User: The target is 2-dehydro-3-deoxy-6-phosphogalactonate aldolase from Bacillota.

Target sequence: MKDFSKVTVILRGYNYDETRTVMEALVQSNIRAVEITLNTEGALEIIEKISKEYGDRVSVGAGTVKNLDDAKKAIKAGATFILTPIVVEKEVIDECKKNNVVSVVGAMSPTEVWWCYENGADIVKVFPAKSCGTSYIKDIKAPLGNIPIMAVGGVSKDNAKEFIKNGADYLGIGSSLFNKEDIVNKDIESLVKTLKELEKEIE

Starting nanobody, numbered sequentially: EVQLVESGGGLVQPGGSLRLSCAASGGIGSTDFMGWFRQAPGKEREFVAAILWGLGYTAYADSVKGRFTISADNSKNTAYLQMNSLKPEDTAVYYCAKLDAGYNIDWGQGTLVTVSS

Predicted structure:
Amino acid sequence: MKDFSKVTVILRGYNYDETRTVMEALVQSNIRAVEITLNTEGALEIIEKISKEYGDRVSVGAGTVKNLDDAKKAIKAGATFILTPIVVEKEVIDECKKNNVVSVVGAMSPTEVWWCYENGADIVKVFPAKSCGTSYIKDIKAPLGNIPIMAVGGVSKDNAKEFIKNGADYLGIGSSLFNKEDIVNKDIESLVKTLKELEKEIE
Amino acid sequence: EVQLVESGGGLVQPGGSLRLSCAASGGIGSTDFMGWFRQAPGKEREFVAAILWGLGYTAYADSVKGRFTISADNSKNTAYLQMNSLKPEDTAVYYCAKLDAGYNIDWGQGTLVTVSS
Repeated sequence: MKDFSKVTVILRGYNYDETRTVMEALVQSNIRAVEITLNTEGALEIIEKISKEYGDRVSVGAGTVKNLDDAKKAIKAGATFILTPIVVEKEVIDECKKNNVVSVVGAMSPTEVWWCYENGADIVKVFPAKSCGTSYIKDIKAPLGNIPIMAVGGVSKDNAKEFIKNGADYLGIGSSLFNKEDIVNKDIESLVKTLKELEKEIE
Repeated sequence: EVQLVESGGGLVQPGGSLRLSCAASGGIGSTDFMGWFRQAPGKEREFVAAILWGLGYTAYADSVKGRFTISADNSKNTAYLQMNSLKPEDTAVYYCAKLDAGYNIDWGQGTLVTVSS
């Protein structure tokens, strides 16, 4: 996916107002993907509202998509990409393809990475990336080739560059990237500064 | 914050078995993973096995698949790692982890497994 954002910001447990605040910062950056986890209270409604307001400028996706029912609901709400925590049934990947939704399918081992790729996942999410060390993705890609990989789990501004250097094509970074008070106080300028600093680290 | 306490480590001969336990002091959500990682001397920590708490999906490192089994007892808030056909290469400190589906990891203190004649 050549046009998919290199960084996805992952929001877990954020309400609509907090999500919208993050979106106002994202539109002023080159980081143009947000994942709203389905275990967030009101997640589908938030996805729907945020997709309508920002979907032309930021890719709005759903995380914690565990099965076909979750995928269908997220797509109906307006999600343009889906992240799964695990290797899901092929039917989930097929549903994403049918609806032109990017599939980011979770994997924890090289065998799972290969299965996801072979069965049509657009991106394979390697989770938990930090716990396996930054060289792990490089070691997976050496025998398996240029599989599009998103590193997720413990990825931060401090280690993002190393993950990219070692073969991650994409990064998923949790909202700990931001100071929570900047979100609560709607300090868009501080959020944008944080995003710009991250962009510099991974450029 | 969740506290994780591992037990069951020890010395075992090649070909032997051990069962590790990880008891959690707090709630584990249905979309959280409980998992095991290990770190041999001089090596980076590596993934061993994980279970998706509420749904029972499991994942294994290729090096342990078929020999190790992860399981959960929700009533005891405990994850188990049954380790069979142990090899000297399995010697490591084994760490339990609770992995939030998003991005936070809580670690146990580790339990030593030594596989040696």

Every structure and binding outcome here is computed rather than measured.

How does the binder fare with L55I + Y57R in CDR2?

Advisor: It ranks worse than the start. Originally, L55 rests against target K66 and Y57 against target I86. The candidate has no reliably modelled pose, so contacts cannot explain the loss.

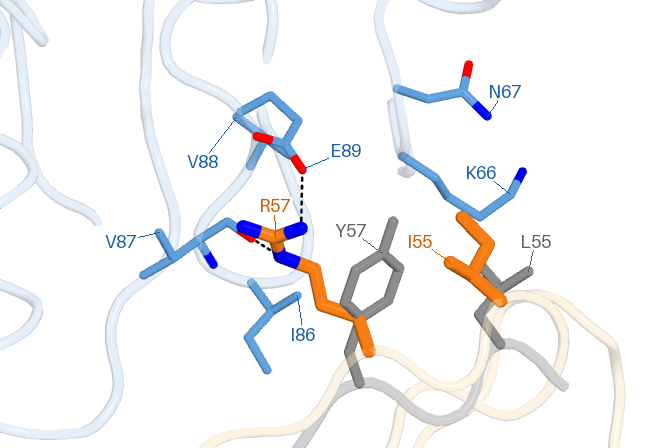
L55I + Y57R near target K66 and I86, with old side chains gray, new ones orange and target residues blue. Here and below, any dashes link polar atoms that lie close in one sampled model; the text goes by what most predictions agree on, which may be fewer bonds.

User: What about F33R + Y103F?

Advisor: Predicted affinity falls, so the start remains the baseline. Binder F33 in CDR1 covers target P85, I86, M108 and F127, while Y103 in CDR3 meets target I10, V152 and G174. Arginine probably suits the first, nonpolar patch poorly, but no dependable pose emerges and neither substitution is isolated.

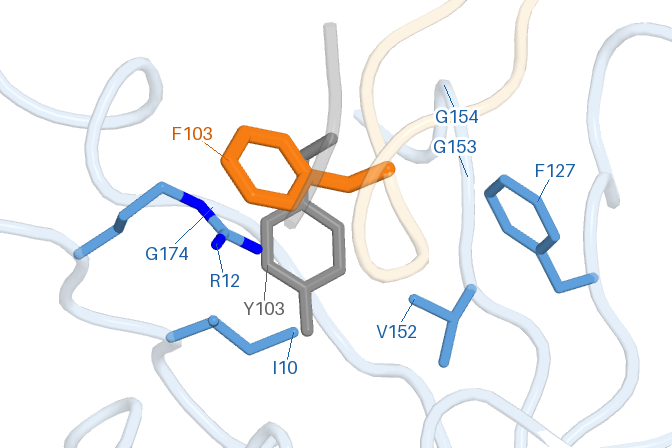
Y103F near target I10, V152 and G174.

User: And N104D + I105T in CDR3?

Advisor: Predicted affinity is much higher, making this the baseline. Binder I105 only grazes target P128 and S131, whereas T105 hydrogen-bonds to S131. Position 104, previously without a steady partner, brings a negative charge into light contact with target K130. Both seem better matched to this polar patch. Elsewhere, binder T31 gains a hydrogen bond to target R12, and framework F37 loses target P128.

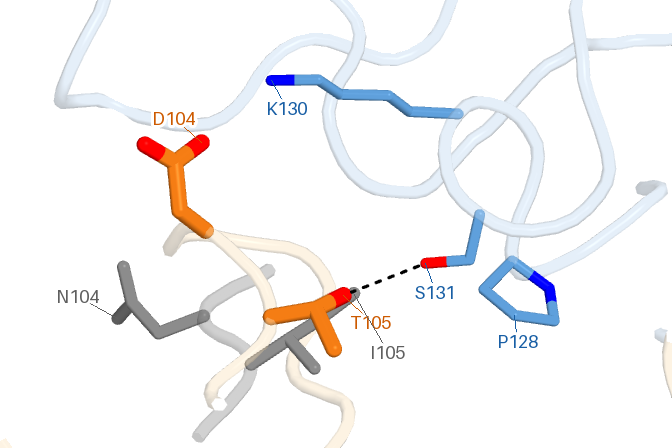
N104D + I105T beside target P128, K130 and S131.

User: What does L99F + A101Q do in the same loop?

Advisor: It comes out ahead in the prediction, and both substitutions carry forward. The larger F99 keeps leucine's contacts with target F127 and P128 and adds M108. Where A101 only skims the surface, Q101 lies against target F127 and reaches far enough to hydrogen-bond to K125. Binder F37 also regains target P128. Either substitution could supply the gain.

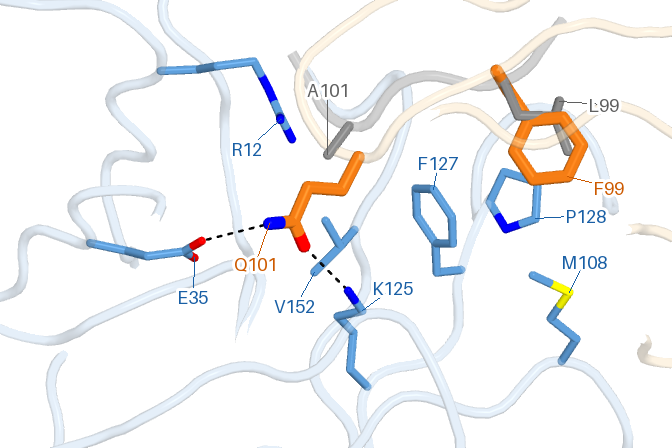
L99F + A101Q among target M108, K125, F127 and P128.

User: How does D100R + Q101A compare?

Advisor: It ranks far worse. Binder D100 in CDR3 lightly contacts target R12 and F127; arginine puts a positive charge beside the positive R12. A101 makes a backbone hydrogen bond to target R12 but gives up the bond to K125. Binder T31, Y57 and D62 also lose hydrogen bonds to target N39 and the V87 and T111 backbones, respectively, suggesting a wider disturbance.

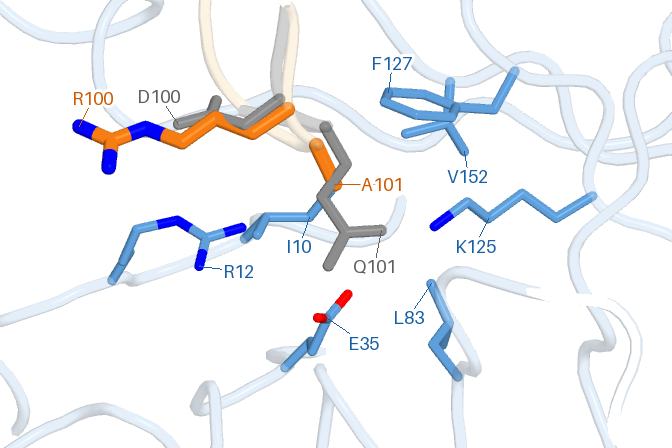
D100R + Q101A near target R12, K125 and F127.

User: What happens with T31N + D100E?

Advisor: Predicted affinity is about the same, and the baseline stays. The longer E100 forms a salt bridge with target R12. In CDR1, N31 trades threonine's hydrogen bonds to target R12 and N39, and its T64 contact, for a hydrogen bond to K66. Gains and losses may cancel.

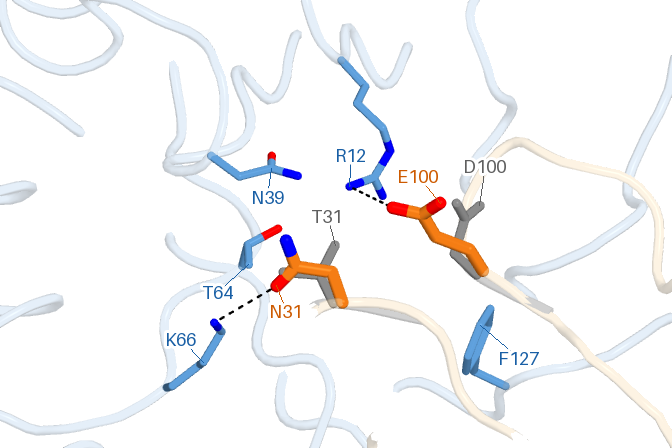
T31N + D100E beside target R12, N39, T64 and K66.

User: And D100F + Q101A?

Advisor: This candidate comes out behind in the prediction. F100 settles against target R12 and T37 but lacks aspartate's complementary charge, while A101 keeps target F127 and loses the K125 hydrogen bond. The added packing apparently cannot replace those polar groups.

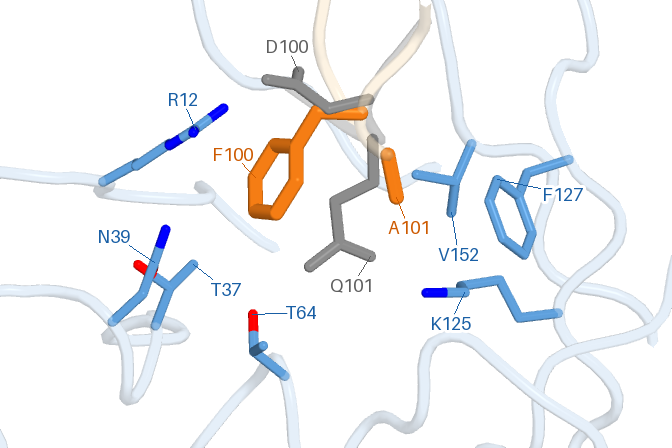
D100F + Q101A near target R12, T37, K125 and F127.

User: What about T31Y + Q101A?

Advisor: Predicted affinity is lower. Y31 lies across target N39, T64 and K66 without threonine's hydrogen bonds, and A101 again cannot bond to target K125. All three candidates with Q101A rank worse, which suggests glutamine matters, although each carries another substitution.

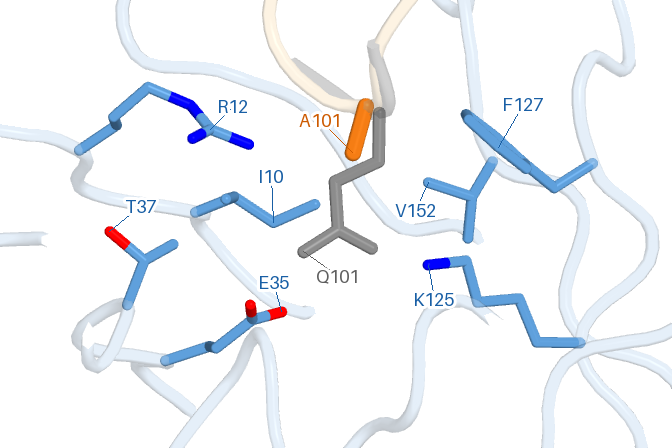
Q101A near target K125, F127 and V152.

User: How does T31D + D100R fare?

Advisor: It ranks about level, leaving the baseline unchanged. D31 keeps the hydrogen bond to target N39, loses the one to R12 and adds a salt bridge with K66. R100 presses against target R12 despite their like charges, while binder Q101 gains contacts with target I10 and R12. One favorable charge pairing may offset an unfavorable one.

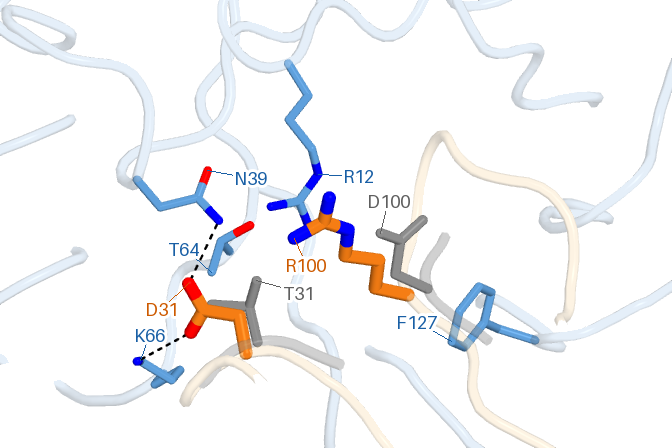
T31D + D100R beside target R12, N39 and K66.

User: What does F99E do alone?

Advisor: Predicted affinity falls sharply. Glutamate touches target F127 and G153 but loses the ring's contacts with M108 and P128. The hydrogen bonds from binder T31, Y57 and D62 to target N39 and the V87 and T111 backbones also disappear. A charge is probably costly on this nonpolar surface, where little compensates for the water it sheds.

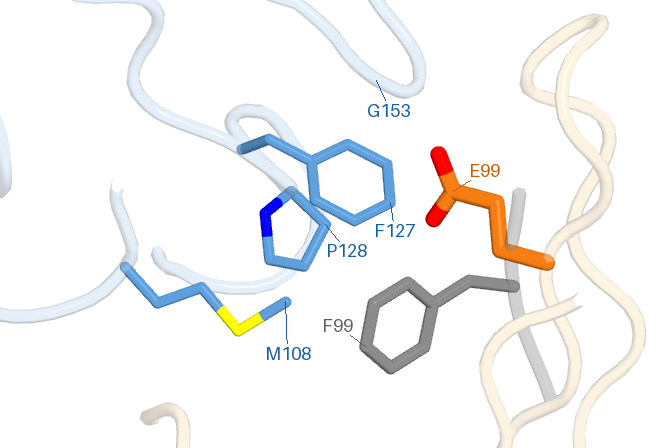
F99E among target M108, F127, P128 and G153.

User: And D100F + T105P?

Advisor: It comes out far behind in the prediction. F100 again meets target R12 and T37. Proline, with neither a hydroxyl nor a backbone NH, loses threonine's hydrogen bond to target S131. That plausibly contributes, though the pair is not separated, and a new backbone bond between binder G102 and target G174 does not rescue it.

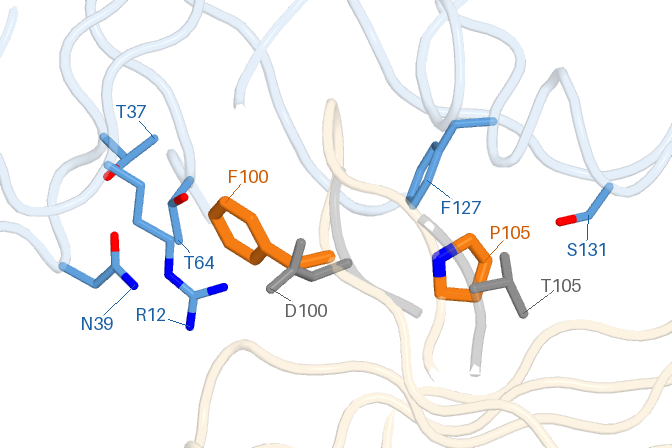
D100F + T105P near target R12, T37 and S131.

User: What about T31D by itself?

Advisor: Predicted affinity rises, and D31 joins the baseline. Aspartate gives up the hydrogen bond to target R12, keeps the N39 bond and T64 contact, and forms a salt bridge with K66, the likely source of the gain. Binder F33 also picks up target I86. Since T31D + D100R only ranks level, D100R appears to cancel this benefit.

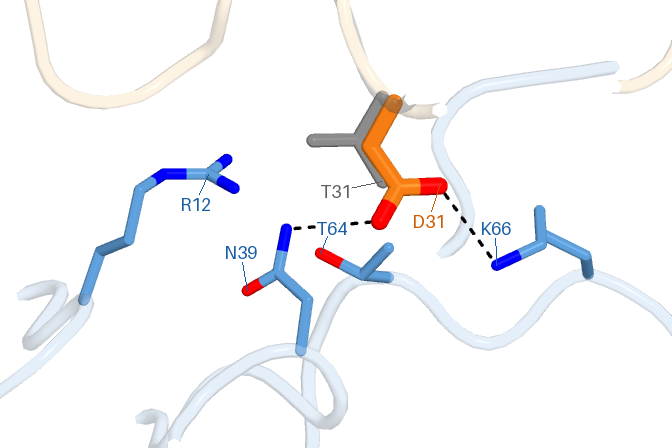
T31D beside target R12, N39, T64 and K66.

User: How does F33I compare?

Advisor: It ranks much worse. Isoleucine retains target M108 and F127 but loses P85 and I86. Binder Y57 also loses its hydrogen bonds to target E112 and the V87 backbone, and binder F37 loses target C132. Being hydrophobic seems insufficient here; the patch probably needs the ring's breadth.

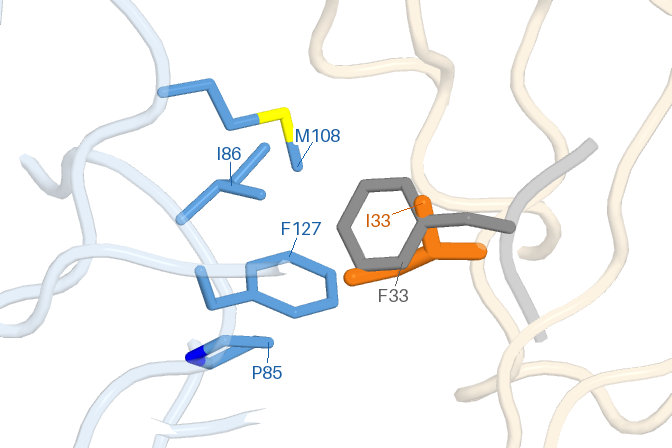
F33I against target P85, I86, M108 and F127.

User: What happens with D31N + Y103P?

Advisor: Predicted affinity is lower. Neutral N31 only brushes the target, losing the K66 salt bridge and N39 hydrogen bond, while binder position 103 switches from target R12 to S176. The result fits a preference for negative charge at 31, though proline may also constrain CDR3 unfavorably.

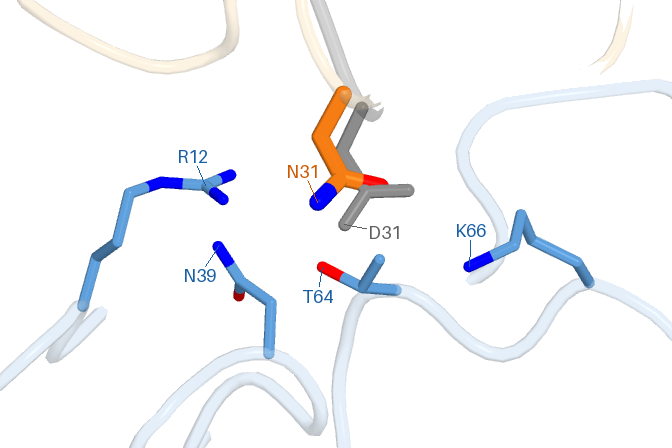
D31N near target N39, T64 and K66.

User: And F99S + D100R?

Advisor: Predicted affinity falls steeply. The small, polar S99 keeps target F127 and P128 but loses M108, and R100 again crowds target R12. Binder D31 shifts its salt bridge from target K66 to R12, and binder Y57 loses its bond to target V87. Reduced nonpolar coverage and charge repulsion may both contribute.

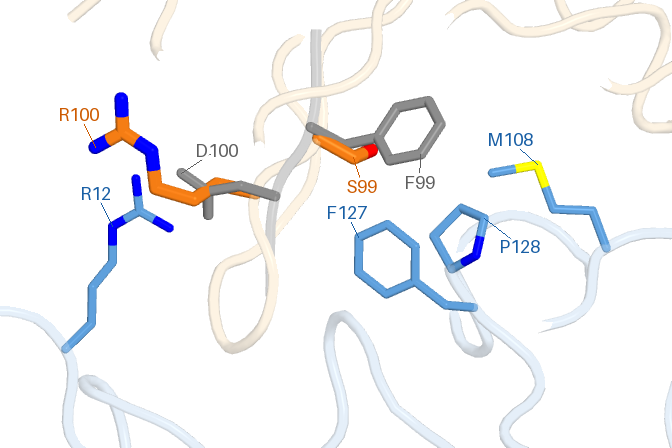
F99S + D100R near target R12, M108, F127 and P128.

User: What does F99L + G102L do?

Advisor: It ranks better and becomes the baseline. Binder G102 makes only slight contact with target R12, whereas L102 nestles against I10, R12 and G174. L99 gives up target M108 but keeps a hydrophobic side chain on F127 and P128. The added packing at 102 is a plausible cause, though neither substitution is isolated.

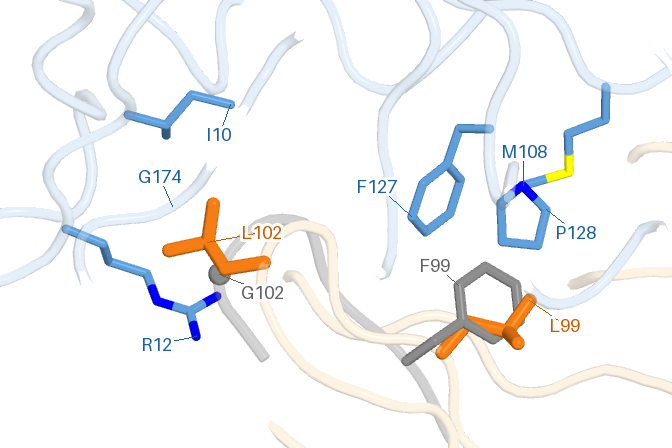
F99L + G102L among target I10, R12, F127, P128 and G174.

User: Which design is best overall, and what does this target want?

Advisor: The latest baseline is best, with far higher predicted affinity than the start. It carries T31D + A101Q + G102L + N104D + I105T, with position 99 back at leucine.

Final sequence: EVQLVESGGGLVQPGGSLRLSCAASGGIGSDDFMGWFRQAPGKEREFVAAILWGLGYTAYADSVKGRFTISADNSKNTAYLQMNSLKPEDTAVYYCAKLDQLYDTDWGQGTLVTVSS

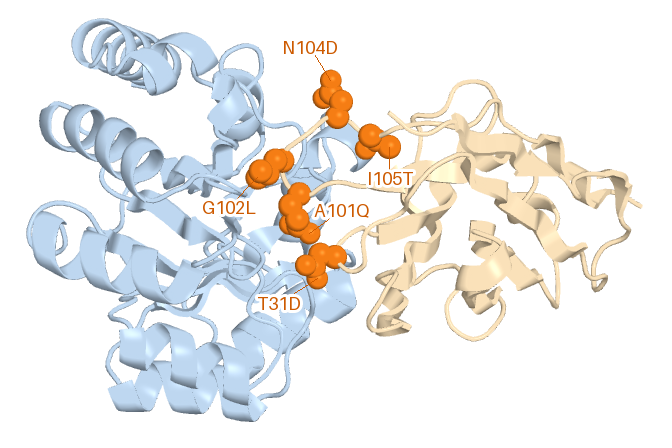
The final complex, with the target pale blue, the binder pale orange and side chains that differ from the start as orange spheres.

The predictions favor a hydrophobic center surrounded by matched polar groups. In the confidently modelled final interface, aromatic F33 covers target P85, M108 and F127, with binder F47, A50 and A59 also meeting M108. Position 99 suits leucine or phenylalanine over target F127 and P128, and leucine at 102 extends the packing to target I10.

Around that center, binder D31, D100 and D104 pair with target K66, R12 and K130, respectively. Binder Q101 and T105 hydrogen-bond to target K125 and S131, while binder Y57 bonds to target V87 and E112, and framework D62 to target T111. Single substitutions support the preferences at 31, 33 and 99; the others rest on paired substitutions or modelled contacts.

The predictions disfavor replacing the ring at binder position 33, putting glutamate or serine at 99, placing arginine at 100 beside target R12, and removing the hydrogen-bonding side chains at binder positions 57, 101 and 105.